The target is a leucine-rich repeat (LRR) protein from the FCB group.

Target sequence: MRNKLLILSCFLSISFWAQNTYVPDDNFEQALIDLGYDNVLDDYVLTSNITNVTSLQISNKGIQDLTGIESFTSLQQLFYIIMY

Starting nanobody binder, numbered sequentially along the chain: QVQLQESGGGLVQAGGSLRLSCAASGSISSILLMGWYRQAPGKEREQVAGISSRGKIRYADSVKGRFTISRDNDTVYLQMNSLKPEDTAVYYCAALAYDSSSDYVARFYWGQGTQVTVSS

Modelled complex:
Amino acid sequence: MRNKLLILSCFLSISFWAQNTYVPDDNFEQALIDLGYDNVLDDYVLTSNITNVTSLQISNKGIQDLTGIESFTSLQQLFYIIMY
Amino acid sequence: QVQLQESGGGLVQAGGSLRLSCAASGSISSILLMGWYRQAPGKEREQVAGISSRGKIRYADSVKGRFTISRDNDTVYLQMNSLKPEDTAVYYCAALAYDSSSDYVARFYWGQGTQVTVSS
Repeated sequence: MRNKLLILSCFLSISFWAQNTYVPDDNFEQALIDLGYDNVLDDYVLTSNITNVTSLQISNKGIQDLTGIESFTSLQQLFYIIMY
Repeated sequence: QVQLQESGGGLVQAGGSLRLSCAASGSISSILLMGWYRQAPGKEREQVAGISSRGKIRYADSVKGRFTISRDNDTVYLQMNSLKPEDTAVYYCAALAYDSSSDYVARFYWGQGTQVTVSS
């Protein structure tokens, strides 16, 4: 009986892994797929795949909307050319 | 090269208001995104609000209708109304910006954090 309570506590702690980051620009999401951080164009990337990314090269990909970049909280270098 | 300086944190009673400010300074050529993140004890850091260079604004669901982000040049503000004890956290300013040395490499810069404590 005591072991069941401990196991239940452990199961609750693992539910955090399912969060997704919204990436509406298809060129941005495709760049993430090409880099191995995502696997399908569905406007989302699993947040745990990107939170530890420190360098991201997305220049010359036709990206016009960087929505989703706010979840790259470990990012040290973003290669992205400023376009008007 | 880029420094972020936060101000405006403190202790407030539930239902009260605070206004956070964050000024970016240093060798900045342009800022793509500024925003606020928070981290409560024992929790992961989460985005609270963000504003892009083109004025696109996003809020966490937990603060929508209570918090307002705004930006004036290189300064971002967070107006926090109807504060709740669960808003207690260290609040971090962040900016995704290019420094003066490059137009093709941007980086996230972080403030030191300011404590917000909401008492019941």

All structures and binding outcomes here are computed predictions, with no experimental measurements behind them.

## Design 1: two CDR1 edits

With Ser30 to Phe and Leu32 to Val, the starting binder becomes a weaker predicted binder of the target. Originally, Ser30 only grazes target Ile82, and Leu32 lies at the fringe of target Leu66, Leu78 and Tyr80. The variant cannot be placed reliably, so neither edit can be singled out, and the starting design remains the current lead.

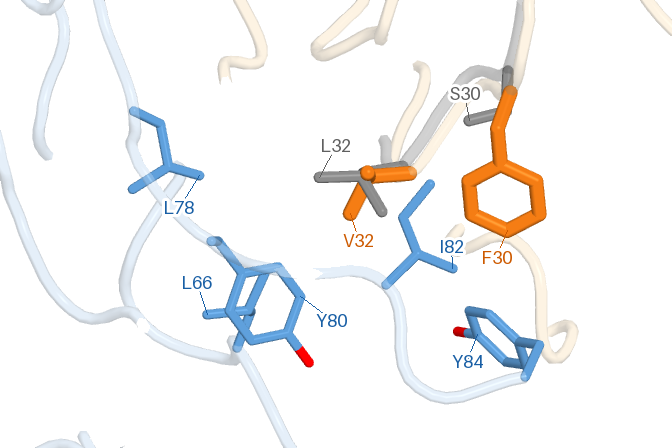
Ser30 to Phe and Leu32 to Val near target Leu66, Leu78, Tyr80 and Ile82, with old side chains gray, new ones orange and target residues blue. The close-ups each come from a single predicted structure, whose polar contacts are dashed; the description keeps to bonds found in a majority of the models.

## Design 2: positions 105 and 106

Were the binder to take on Val105 to Met and Ala106 to Ile in CDR3, the predicted result would be a large loss of binding. In the current lead, Val105 rests against target Gln77 and Phe79, while Ala106 pairs its backbone with target Leu78. The variant has no dependable pose. Bulkier side chains may obstruct this close approach to the target's strand.

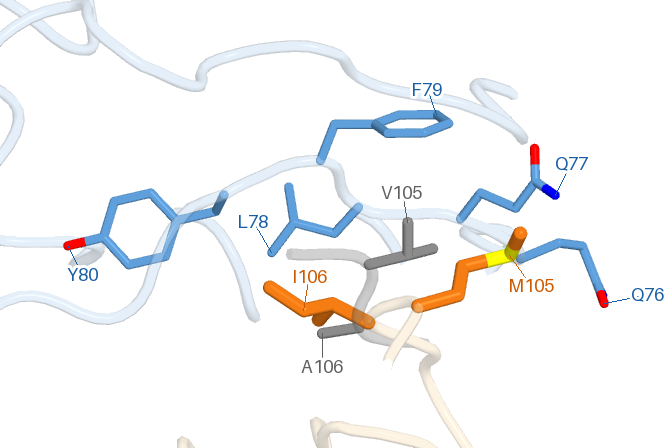
Val105 to Met and Ala106 to Ile, overlaid on the earlier pose beside target Gln77, Leu78 and Phe79.

## Design 3: position 103

The variant with Asp103 to Asn in CDR3 is predicted to associate with the target more readily than the current lead. Asp103 hardly reaches target Tyr80, Ile81 and Ile82. Asn103 packs against Ile82 and hydrogen-bonds to its backbone through both main chain and side chain, while binder Leu96 gains contact with target Leu75. An amide can donate a hydrogen bond where a carboxylate cannot, and its neutrality probably suits these hydrophobic surroundings. This design becomes the current lead.

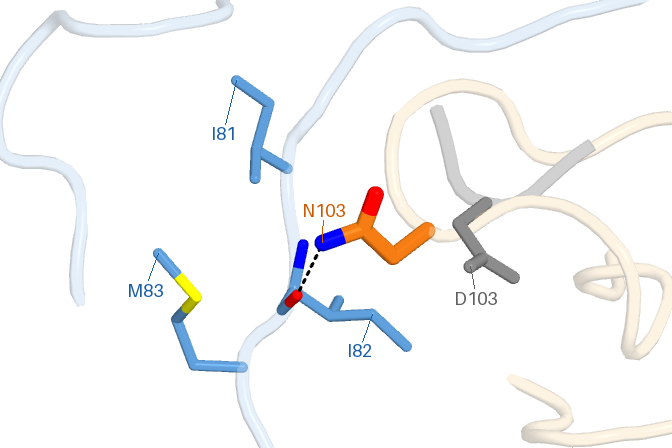
Asp103 to Asn beside target Ile81, Ile82 and Met83.

## Design 4: positions 96 and 98

Changing Leu96 to Tyr and Tyr98 to Trp in CDR3 makes the binder bind far worse in the prediction. Leu96 normally nestles against target Leu75 and Leu78, and Tyr98 hydrogen-bonds to the backbone of target Tyr80 while leaning on Ile82. No trustworthy pose emerges. Crowding at 96 or loss of the hydroxyl at 98 could be responsible, and the pair is discarded.

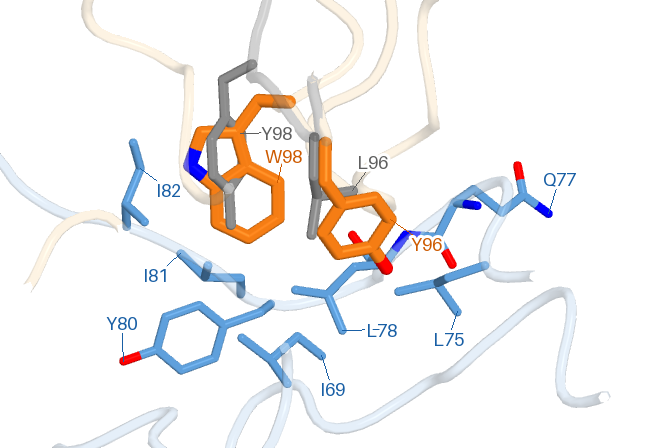
Leu96 to Tyr and Tyr98 to Trp, overlaid on the earlier pose near target Leu75, Leu78, Tyr80 and Ile82.

## Design 5: positions 30 and 103

If Ser30 to Gly and Asn103 to Lys are made, predicted binding is likely to be much poorer. Neither new residue keeps steady contact with the target, so the bonds from Asn103 to target Ile82 disappear. The binder also shifts, with its framework residues Tyr37 and Gln47 moving from target Thr73 to Glu70. Losing Asn103 seems the likelier cause, since Ser30 makes little contact, but this design does not separate them.

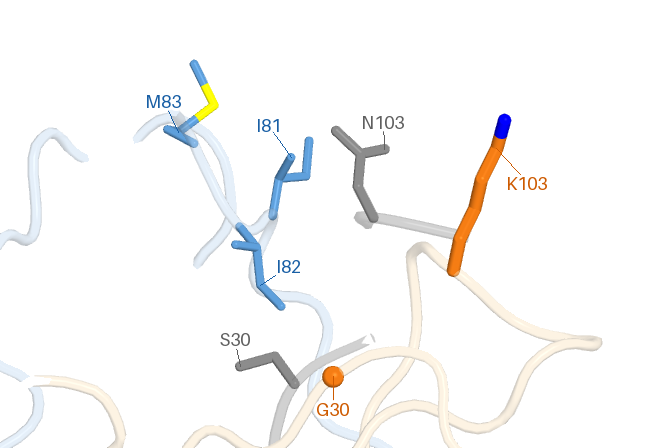
Ser30 to Gly and Asn103 to Lys, with target Ile81, Ile82 and Met83.

## Design 6: positions 103 and 104

With Asn103 to Gly and Tyr104 to Ser, predicted binding deteriorates sharply relative to the current lead. The original residues pair their backbones with target Ile82 and Tyr80, respectively. Glycine and serine could in principle do the same, yet the variant's placement is uncertain. The edits remove the Asn103 amide and may leave CDR3 too flexible to hold its alignment.

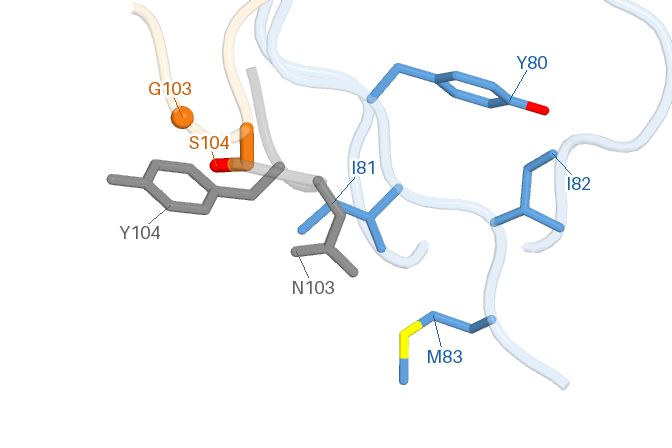
Asn103 to Gly and Tyr104 to Ser alongside target Tyr80, Ile81 and Ile82.

## Design 7: positions 32 and 108

Carrying Leu32 to Phe and Phe108 to Gly, the variant is a far weaker predicted binder. In the current lead, Leu32 touches target Leu66, and Phe108 in CDR3 covers target Leu75 and Gln76 while bonding to the Gln76 backbone. The variant yields no reliable pose. A ring may be too large at 32, or glycine may loosen the end of the paired strand.

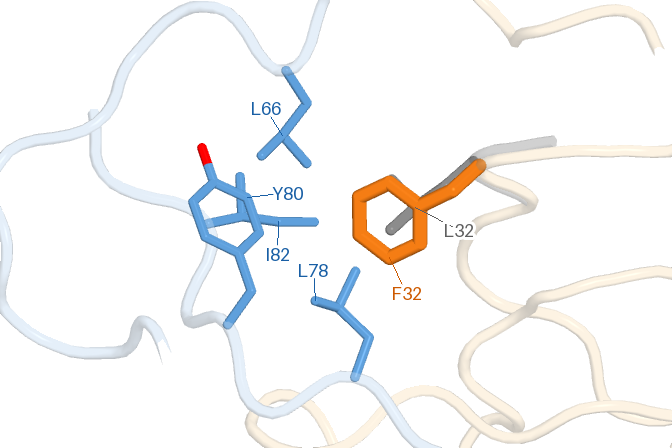
Leu32 to Phe among target Leu66, Leu78, Tyr80 and Ile82.

## Design 8: positions 30 and 54

Were the binder to take on Ser30 to Met and Arg54 to His, predicted binding would hardly change. Met30 packs against target Ile82, which serine only brushes, whereas His54 in CDR2 gives up the arginine's contact with target Asp65. The gain and loss may cancel, or both may be minor. Neither edit is carried forward.

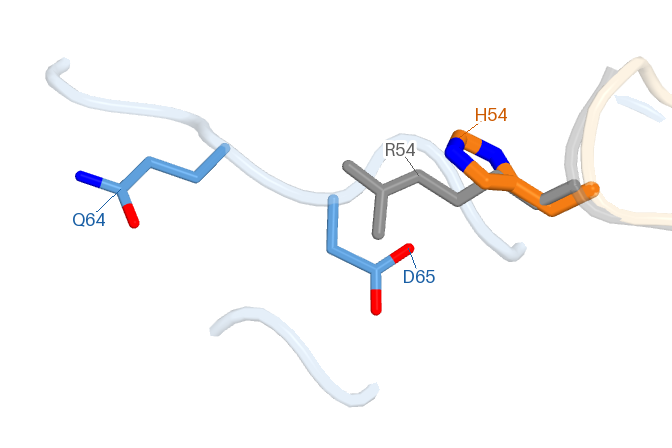
Arg54 to His near target Gln64 and Asp65.

## Design 9: positions 107 and 108

The variant with Arg107 to Thr and Phe108 to Leu is expected to associate more readily than the current lead. Binder position 107 makes only marginal contact before and after. Leu108 preserves the backbone bond and packing with target Gln76 but loses Leu75, as does binder Leu96. Meanwhile, binder Leu33 gains target Ile69, and binder Val105 gains target Gln77. The smaller side chains may let the binder settle differently, though the contacts do not clearly explain the improvement. Both edits enter the current lead.

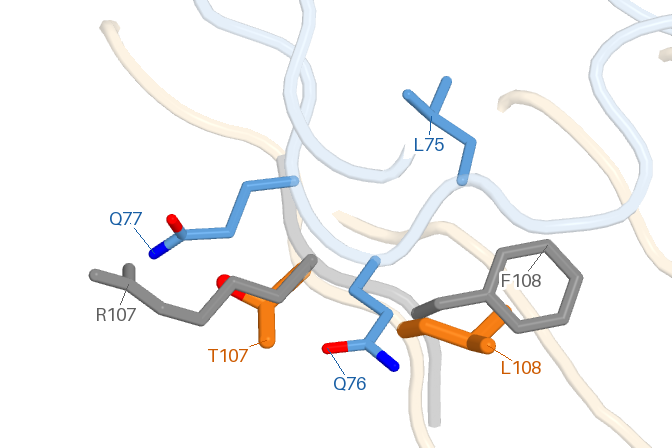
Arg107 to Thr and Phe108 to Leu beside target Leu75, Gln76 and Gln77.

## Design 10: positions 32 and 98

Changing Leu32 to Ile and Tyr98 to Leu makes predicted binding far worse. Ile32 extends its packing from target Leu66 to Ile69 and Leu78, but Leu98 retains neither the hydrogen bond to target Tyr80 nor the contact with Ile82. Binder Asn103 also loses its bonds to Ile82, and binder Ser29 its packing on target Tyr84. This suggests that Tyr98 supports the neighbouring contacts, which extra packing at 32 cannot replace.

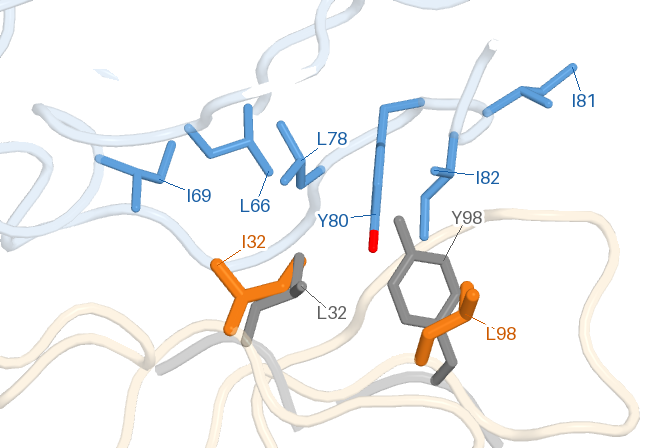
Leu32 to Ile and Tyr98 to Leu with target Leu66, Ile69, Leu78, Tyr80 and Ile82.

## Design 11: position 103

If Asn103 to Lys is made alone, binding is predicted to be poorer. Lys103 keeps the main-chain bond to target Ile82 but loses the side-chain bond and the packing against Ile82 and Tyr84. Binder Ser29 also stops packing on Tyr84. Backbone pairing is apparently only part of this position's role, and a short, neutral amide seems to fit better than a long, charged chain.

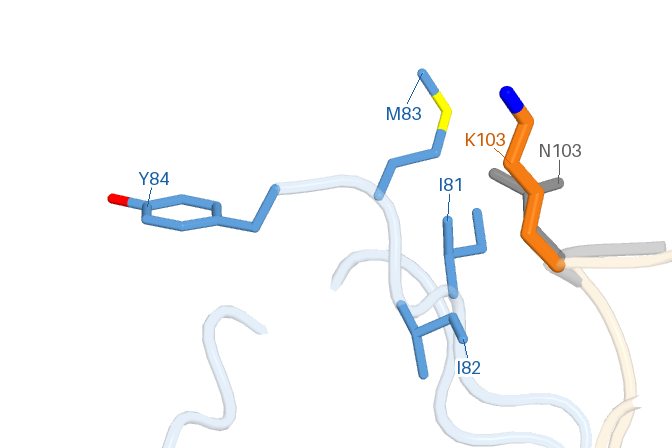
Asn103 to Lys next to target Ile82, Met83 and Tyr84.

## Design 12: position 106

With Ala106 to Met, predicted binding deteriorates greatly. Met106 keeps the backbone bond to target Leu78 and even adds packing against it. Farther along, however, binder Asn103 loses its bonds to target Ile82, and binder Ser29 its packing on target Tyr84. The larger side chain probably disturbs the lie of CDR3, consistent with the earlier variant containing Ile106. Alanine stays.

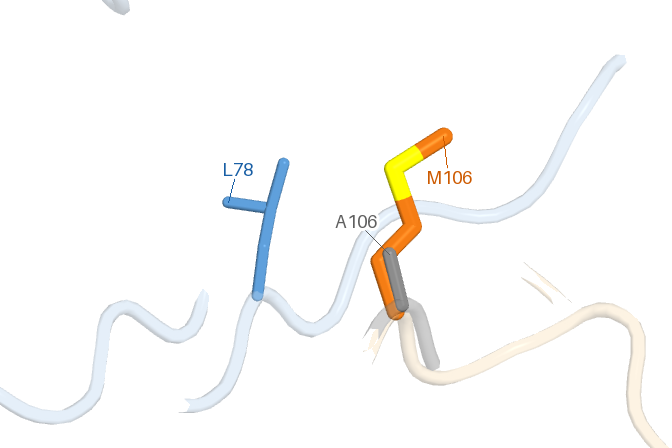
Ala106 to Met beside target Leu78.

## Design 13: positions 32 and 98

The variant bearing Leu32 to Phe and Tyr98 to Phe is a much weaker binder in the prediction. Phe98 lacks the hydroxyl that bonds to the backbone of target Tyr80, while Phe32 puts a ring where leucine meets target Leu66. The pose is unresolved, as in the other variant with Phe32, so the loss cannot be assigned to the hydroxyl alone.

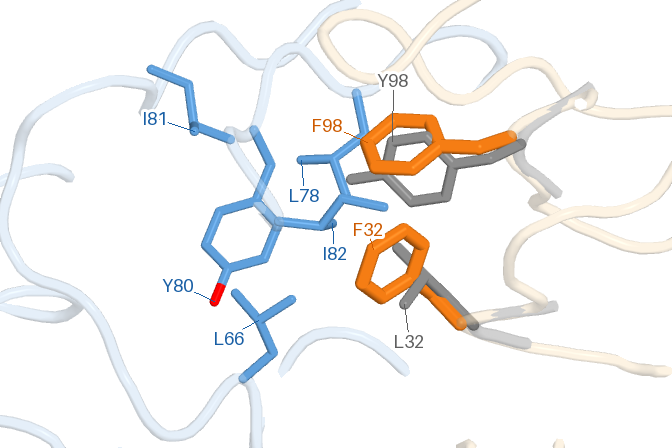
Leu32 to Phe and Tyr98 to Phe near target Leu66, Leu78, Tyr80 and Ile82.

## Design 14: positions 29 and 104

Were the binder to adopt Ser29 to Trp and Tyr104 to Asn, the prediction would be essentially unchanged binding. In CDR1, Trp29 trades the serine's hydrogen bond to target Tyr84 for packing that spans Tyr84 and Ile82. Asn104 retains the backbone bond to target Tyr80, suggesting that the ring at 104 is dispensable, although binder Val105 loses target Gln77. The current lead stands.

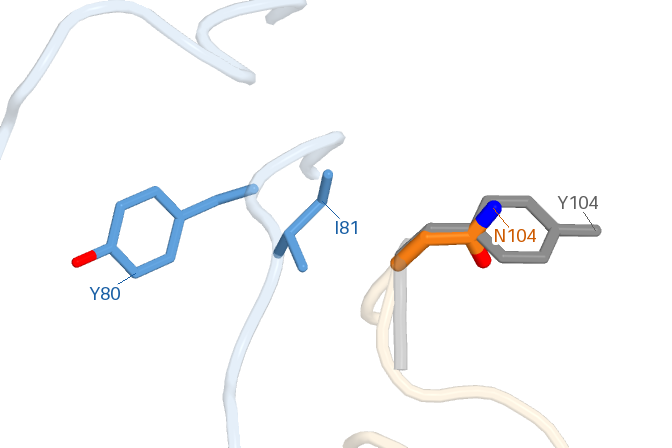
Tyr104 to Asn alongside target Tyr80 and Ile81.

## Design 15: positions 54 and 98

The variant with Arg54 to His and Tyr98 to Asn is predicted to associate far less readily. His54 forfeits the arginine's salt bridge to target Asp65, and Asn98 scarcely reaches target Tyr80. Binder Asn103 also loses its backbone pairing with target Ile82. Because His54 is tolerated in an earlier pair, the loss of Tyr98 is the likelier cause.

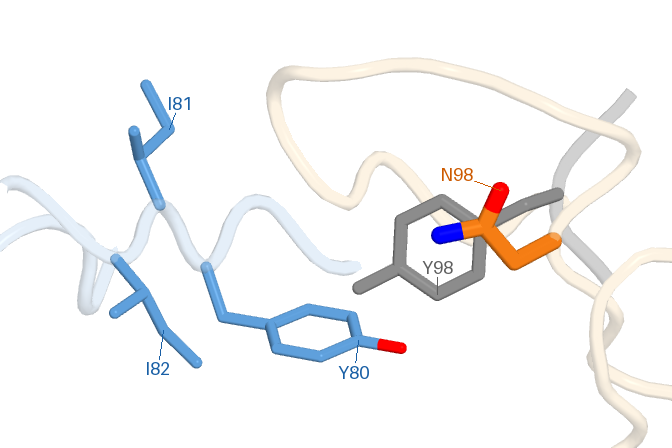
Tyr98 to Asn near target Tyr80, Ile81 and Ile82.

## Design 16: positions 32 and 54

Changing Leu32 to Val and Arg54 to Gln makes the binder bind better in the prediction. Val32 packs against target Ile69 and Leu78 instead of Leu66. Gln54 replaces the salt bridge with hydrogen bonds to target Asp65 and the backbone of Thr67. Binder Leu96 regains target Leu75, while binder Ser29, Arg58 and Val105 each lose some packing. Val32 also appears in a weaker variant, with Phe30, so its value may depend on context. Both edits are kept, and neither can be credited alone.

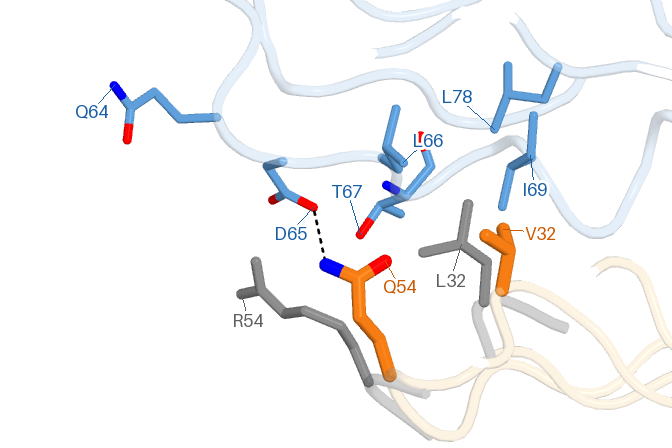
Leu32 to Val and Arg54 to Gln with target Asp65, Leu66, Thr67, Ile69 and Leu78.

## What the predictions favor

The best design combines Leu32 to Val, Arg54 to Gln, Asp103 to Asn, Arg107 to Thr and Phe108 to Leu. It has a confidently modelled interface and is predicted to bind far better than the starting design.

Final sequence: QVQLQESGGGLVQAGGSLRLSCAASGSISSIVLMGWYRQAPGKEREQVAGISSQGKIRYADSVKGRFTISRDNDTVYLQMNSLKPEDTAVYYCAALAYDSSSNYVATLYWGQGTQVTVSS

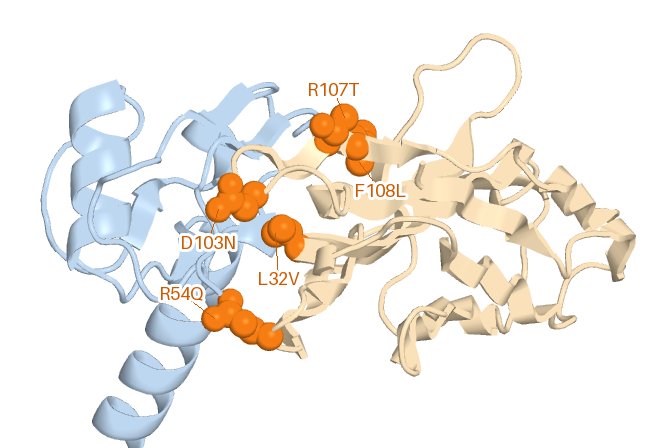
The whole final complex, with the target pale blue, the binder pale orange and side chains that differ from the start as orange spheres.

The predictions favor a CDR3 that runs along the target, pairing the backbones of binder residues 108, 106, 104 and 103 with target Gln76, Leu78, Tyr80 and Ile82. This arrangement does best with a small alanine at 106 and a neutral asparagine at 103. Tyrosine at 98 supplies both a hydrogen bond and packing, and every variant replacing it fares much worse, although each carries a second edit.

Around this strand, they favor modest aliphatic side chains at binder positions 32, 33, 96 and 105, facing target Ile69, Leu75, Leu78 and Phe79, with leucine at 108 beside threonine at 107. Glutamine at 54 suits target Asp65 and Thr67 without a salt bridge, while framework Tyr37 and Gln47 meet target Thr73. The changes to avoid are bulk at 106, charge at 103 and loss of Tyr98, and, less certainly, aromatic rings at 32 or 96 and glycine within the paired strand.